Designing a minibinder against a type III secretion protein from Thalassomonas

Target sequence: MFKKLQIDWLVLMANLYIQQEKFTKALCLLEAAQLQAPERADIKKGLAFTFLELGEGRRCLDVLKMLRDQPFSKDEKASLLLLQSRALWSCGDHDKAQRAIQARIAMLATEARG

Starting binder sequence: MSKEEKKKKFLRALGLIDEEEEEATGADEEILKAFQEALDKLPDDMSAEEFLKALKKILDEYQKRYDEAKKRKQ

Here is the predicted structure of the unmutated complex.
């Protein structure tokens, strides 16, 4: 059983591996963290990004479905839509990828203050 | 903007980069570097169970160091 601080360290180290482009190592840590704390959205965000970078676009999309109802900020939602678009594009779903980008643009426009 | 700068901006917006050491995690650069070095030494062919046990052992070690360092600050 992992303590909460230890799970936080796993996520932090996985993010460092992501920055180093060591995606297989990041995935190992994130999967371990996901087992310990399956409710945490930050772990799923890392999983989705890492799957996409490993060429696993469908697994990225599966994880993004689990994030759909989370109370993310508008900036986070916009970034997740961009990630979704990239995953859809990699899977050949170019029309859906374009719609995800348009949804992101529309969302950011409603939050814009000049 | 370079590809690397665009990637960092995207990761930052997604919350996958911590630009500053956050005290919420309690980790400093030395501990994180030692943690990474220990993880890098693990065999690549471990089973999931073996990996979780090894990972827990490493995490318990650094938890101990963190707890000892926190006591010295008090």
């Amino acid at each position: 059983m992992f303590k909460k601080l230890q799970i936080d360290w796993l996520v932090l180290m996985a993010n460092l591996y992501i920055q180093q482009e060591k995606f297989t190592k990041a995935l190992c840590l994130l999967e371990a963290a996901q087992l310990q704390a399956p409710e945490r959205a930050d772990i799923k965000k890392g999983l989705a990004f890492t799957f996409l970078e490993l060429g696993e676009g469908r697994r990225c999309l599966d994880v993004l479905k689990m994030l759909r109802d989370q109370p993310f900020s508008k900036d986070e939602k916009a970034s997740l839509l961009l990630l979704q678009s990239r995953a859809l594009w990699s899977c050949g779903d170019h029309d859906k990828a374009q719609r995800a980008i348009q949804a992101r643009i529309a969302m950011l426009a409603t939050e814009a203050r000049g | 903007m370079s590809k690397e700068e665009k990637k960092k901006k995207f990761l930052r917006a997604l919350g996958l980069i911590d630009e500053e050491e956050e005290e919420a995690t309690g980790a400093d650069e030395e501990i994180l570097k030692a943690f990474q070095e220990a993880l890098d030494k693990l065999p690549d062919d471990m089973s999931a169970e073996e990996f979780l046990k090894a990972l827990k052992k490493i995490l318990d070690e650094y938890q101990k160091r963190y707890d000892e360092a926190k006591k010295r600050k008090q």

All complexes described here are computer models, and every binding outcome is a prediction drawn from them, not a measurement.

1. The first candidate makes the substitutions L59->Y/Q63->F in binder helix 4. In the starting design, our baseline, L59 lies against target F2, Q6, W9 and L10, and Q63 against target K3 and W9. Would one expect weaker binding? Yes, much weaker binding is predicted. Both new rings miss target W9, and binder K56 loses its hydrogen bonds to target M1 and Q6. The added bulk may fit this patch poorly, though neither substitution can be singled out.

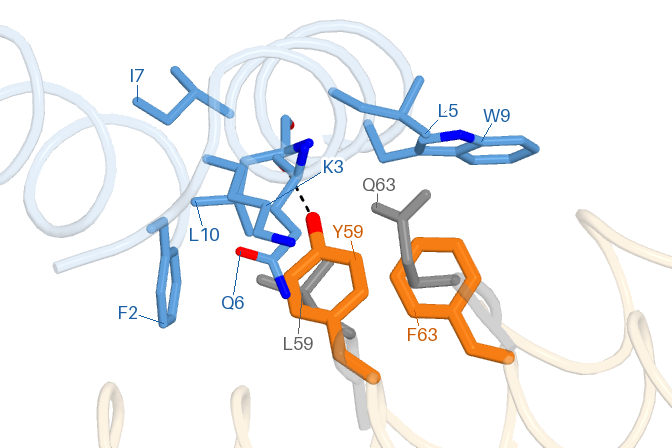
L59->Y/Q63->F near target F2, Q6, W9 and L10, with old side chains in gray, new ones in orange and target residues in blue. Only one of the repeated predictions is pictured each time, with dashes for its possible hydrogen bonds; a bond that most other predictions lack is treated as absent in the text.

2. In helix 1, binder K7 forms a salt bridge with target E21, while A13 only grazes target D75, E76 and S79. Is K7->I/A13->S a predicted improvement or a regression? An improvement. I7 nestles among target I18, Q19, E21 and F49, S13 hydrogen-bonds to target S79, and binder K3 takes over the salt bridge. Nonpolar packing, the new hydrogen bond or both could be responsible. This candidate becomes the baseline.

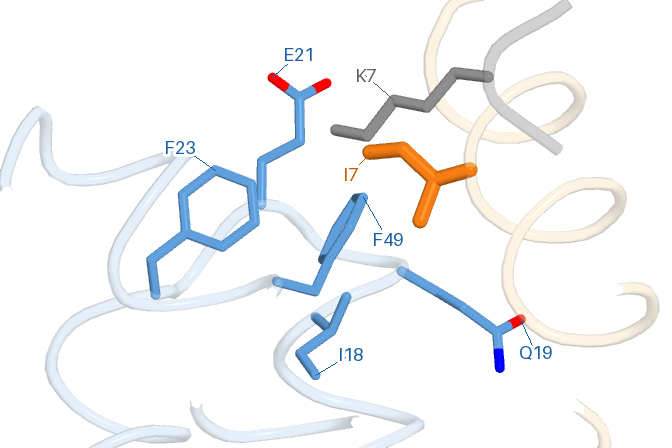
K7->I beside target I18, Q19, E21 and F49.

3. Binder L16, in the loop after helix 1, rests against target D42 and K45 and makes a backbone hydrogen bond to target N15. Would L16->G be a gain or a loss for modeled binding? A loss. Glycine barely reaches D42 and K45, the hydrogen bond disappears, and several helix 1 contacts go too. The leucine probably both fills space and steadies the loop.

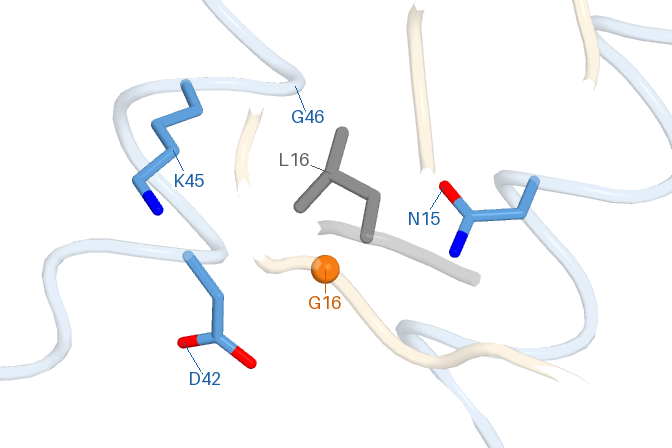
L16->G near target N15, D42 and K45.

4. Binder L39, in helix 3, contacts target Y17 and L29. Binder K56 leans on target F2 and hydrogen-bonds to target Q6 and the M1 backbone. Is L39->E/K56->R predicted to bind less well than the baseline? Yes, weaker binding is expected. E39 gains a hydrogen bond to target Y17 and a salt bridge with target K25 but leaves L29, while R56 touches M1 and F2 without the lysine's hydrogen bonds. The new polar contacts apparently fail to repay what is lost.

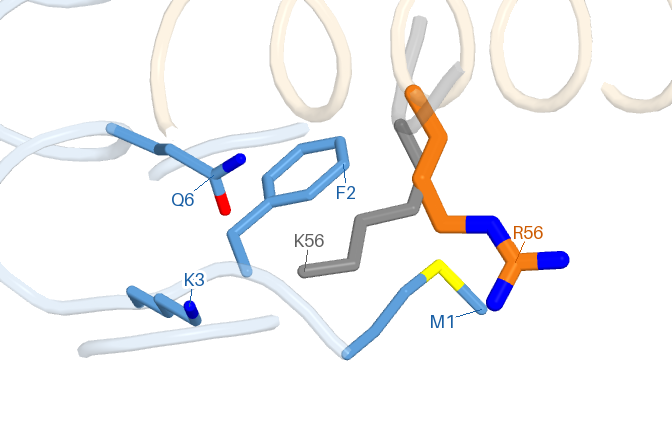
K56->R beside target M1, F2 and Q6.

5. Next to L39, binder D40 hydrogen-bonds to target Y17 and forms a salt bridge with target K25. Does L39->M/D40->P improve on the baseline in the prediction, or regress? It regresses. M39 keeps target L29 but not Y17, P40 loses the aspartate's polar contacts, and binder Q36 no longer bonds to target Q20. Proline cannot replace a carboxylate and may strain the helix, although the methionine could share the blame.

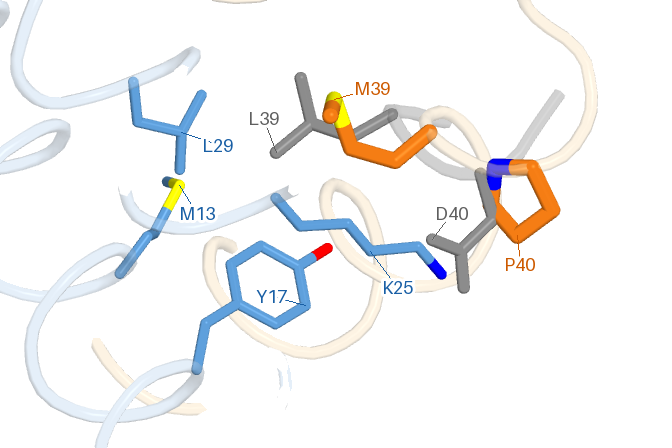
L39->M/D40->P near target Y17, K25 and L29.

6. Binder I17, in the loop, touches target N15, and binder L32, in helix 3, meets target L12 and M13. Would I17->P/L32->M bring a predicted gain or a loss? Neither one. P17 reaches target V11 and L12 and makes a backbone hydrogen bond to N15 as binder L16 loses its own. M32 has the same partners as leucine. This looks like an even exchange, and the baseline stays.

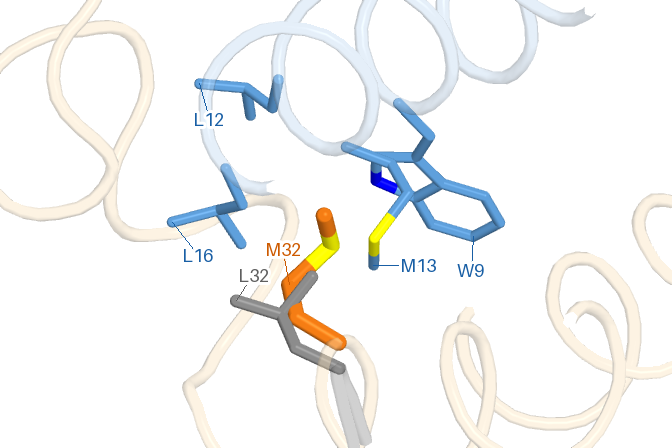
L32->M beside target L12 and M13.

7. Binder E21, in helix 2, and I31, in helix 3, have no lasting contact with the target. Would one expect poorer binding from E21->D/I31->V? No, comparable binding is predicted. The shorter side chains also stay clear of the target. Each preserves the charge or nonpolar character of the original, which presumably leaves the interface much as it was.

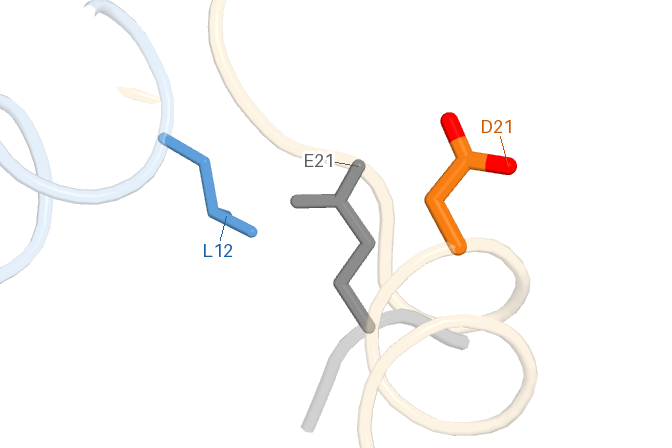
E21->D with target L12.

8. Binder L14, in helix 1, sits against target K45, S79 and L80, and its backbone hydrogen-bonds to K45. For modeled binding, is L14->M an improvement or a regression? Neither; it performs on par. Methionine keeps the backbone bond and shifts its side-chain contacts to target F49 and L83. This site seems to accept another flexible, nonpolar residue of similar size.

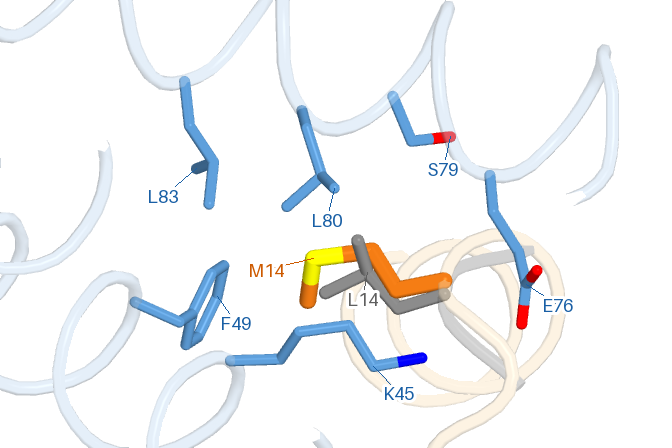
L14->M among target K45, F49, S79, L80 and L83.

9. The next candidate carries E21->Q alone, replacing the binder glutamate that has no steady partner. Is a gain or a loss predicted? A gain. Q21 only brushes target D8, R40 and D42, while binder L14 picks up target L83 and binder T25 picks up target L12. Direct contacts explain little. Removing a negative charge near two target aspartates may ease repulsion, which would also fit the lack of benefit from aspartate here. This is the new baseline.

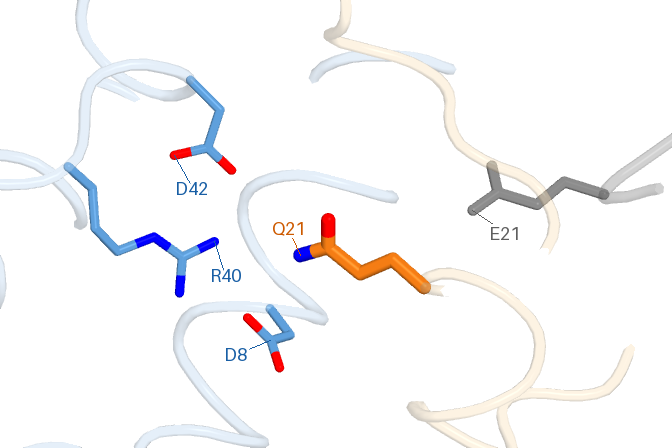
E21->Q near target D8, R40 and D42, with the old binder laid onto the new pose.

10. Binder F10, in helix 1, covers target F49, S79, L82 and L83, and binder L39 now contacts target M13, Y17 and L29. Should F10->S/L39->A be expected to weaken binding? Yes, and the predicted loss is large. S10 retains only F49. A39 keeps Y17 and makes a backbone hydrogen bond to target K25, but binder D40 loses its salt bridge. Shrinking both side chains likely leaves hydrophobic surface uncovered, though their separate costs are unknown.

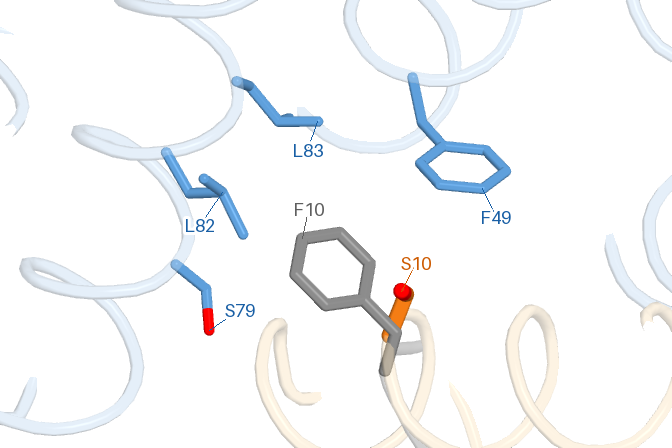
F10->S near target F49, S79, L82 and L83.

11. Binder K3, in helix 1, forms a salt bridge with target E21, and the binder's loop residue G15 lies just within reach of target K45 and E76. Is K3->N/G15->W computed to be an improvement or a regression? A regression. N3 hydrogen-bonds to E21, while the large tryptophan merely skims K45, and binder L14 loses target L83. The loop may need glycine's flexibility, but this pair alone cannot separate that from the lost salt bridge.

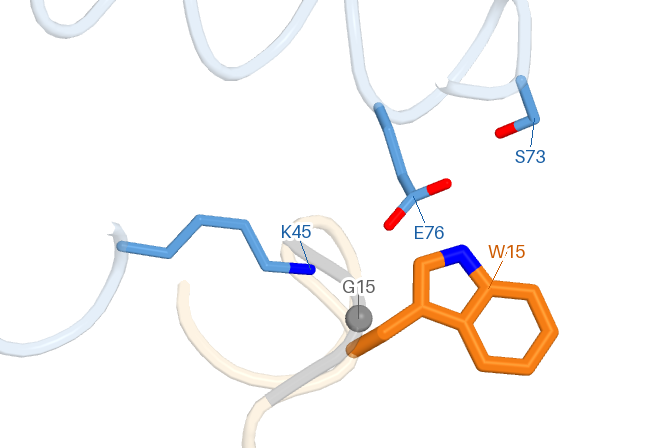
G15->W near target K45, S73 and E76.

12. Binder E4, in helix 1, hardly meets target Q19, whereas binder D60, in helix 4, hydrogen-bonds to target Q6. Would E4->Q/D60->Q be a gain or a loss in the model? Neither one. Q4 gains a hydrogen bond to target E21, and Q60 gives up the bond to Q6. The changes may cancel, or both may matter little, so the baseline is kept.

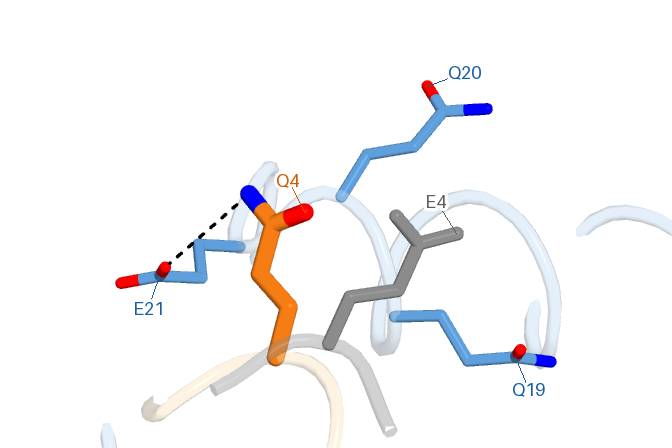
E4->Q beside target Q19, Q20 and E21.

13. Binder K3 pairs with target E21, and binder K56 engages target M1, F2 and Q6. Is K3->R/K56->Q predicted to bind less well? No, similar binding is expected. R3 forms salt bridges with target E21 and E53, while Q56 keeps only the contact with F2. Either the arginine compensates or the lysine's hydrogen bonds are dispensable. The latter would point to L39->E as the problem in candidate 4.

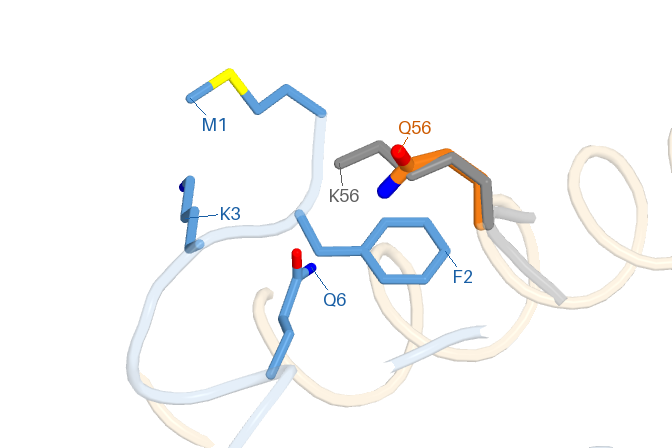
K56->Q beside target M1, F2 and Q6.

14. In helix 1, binder K8 lies along target Q19, and L14 contacts target S79, L80 and L83 while its backbone bonds to target K45. Does the prediction make K8->A/L14->I an improvement or a regression? A regression. A8 scarcely reaches Q19, and I14 keeps the backbone bond but trades L83 for contact with K45. Since methionine was tolerated, isoleucine's branching near the backbone may be the difficulty, but so may the loss of the lysine.

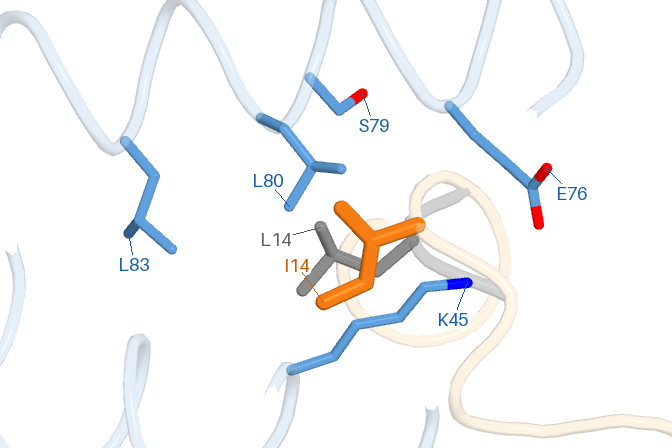
L14->I among target K45, S79, L80 and L83.

15. In the current baseline, binder L32 contacts target M13, and binder Y62, in helix 4, only grazes target W9. Would L32->M/Y62->L be a predicted gain or a loss? A gain. M32 spans target L12 and M13, L62 settles against W9, and binder I31 and F35 pick up target W9 and L10, respectively. Closer nonpolar packing around the tryptophan is a plausible reason. L32->M brought no net benefit in candidate 6, which hints at a role for L62, but neither was tried alone. Both enter the baseline.

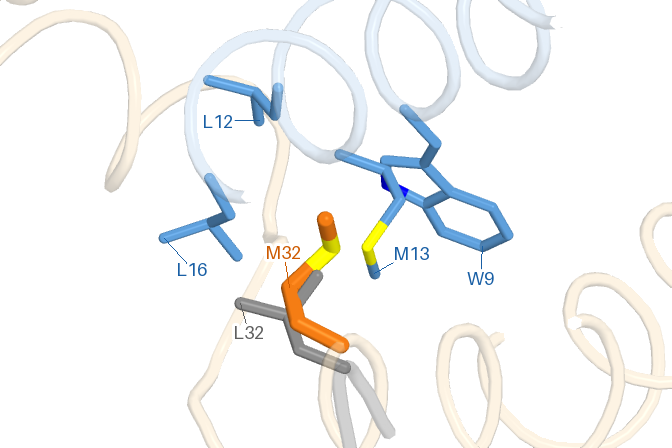
L32->M near target W9, L12 and M13.

16. Binder K3 now touches target E21 without a salt bridge. Should we expect K3->N to weaken binding? No, comparable binding is expected, and the baseline stands. N3 hydrogen-bonds to E21, so a positive charge seems unnecessary here. This makes G15->W the likelier cause of the regression in candidate 11, although the baseline has changed since then.

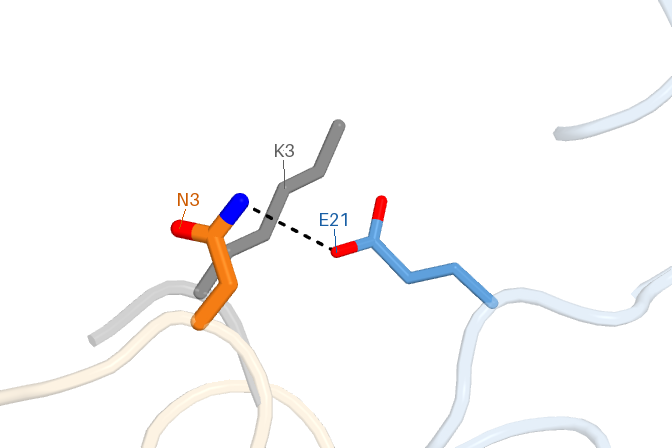
K3->N beside target E21.

The best design is candidate 15, which carries K7->I/A13->S/E21->Q/L32->M/Y62->L. Its interface is modeled with confidence, and it is predicted to bind far better than the starting design.

Final binder sequence: MSKEEKIKKFLRSLGLIDEEQEEATGADEEIMKAFQEALDKLPDDMSAEEFLKALKKILDELQKRYDEAKKRKQ

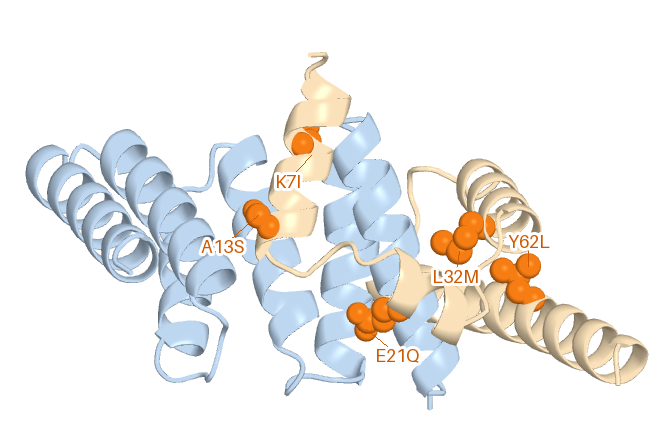
The whole final complex, with the target in pale blue, the binder in pale orange and side chains that differ from the start as orange spheres.

The predictions favor nonpolar coverage of two target regions. Around target I18, F49, L80 and L83, they favor binder I7, an aromatic F10, L11, and leucine or methionine at 14, with L16 alongside in the loop. Around target F2, W9, L10, M13 and L29, the interface rests on binder M32, F35, L39, L55, L59 and L62, where fit appears to matter more than bulk.

The favored design adds polar links from binder S13 to target S79, binder Q36 to target Q20, and binder D40 to target Y17 and K25. Neutral glutamine is preferred to an acid at binder position 21, while positions 3, 4, 56 and 60 appear to tolerate some polar alternatives.

The models argue against glycine at binder position 16 and probably tryptophan at 15. Judging only from paired substitutions, they also disfavor shrinking F10 and L39, a charge at 39, proline at 40, K8->A with L14->I, and aromatic rings at 59 and 63.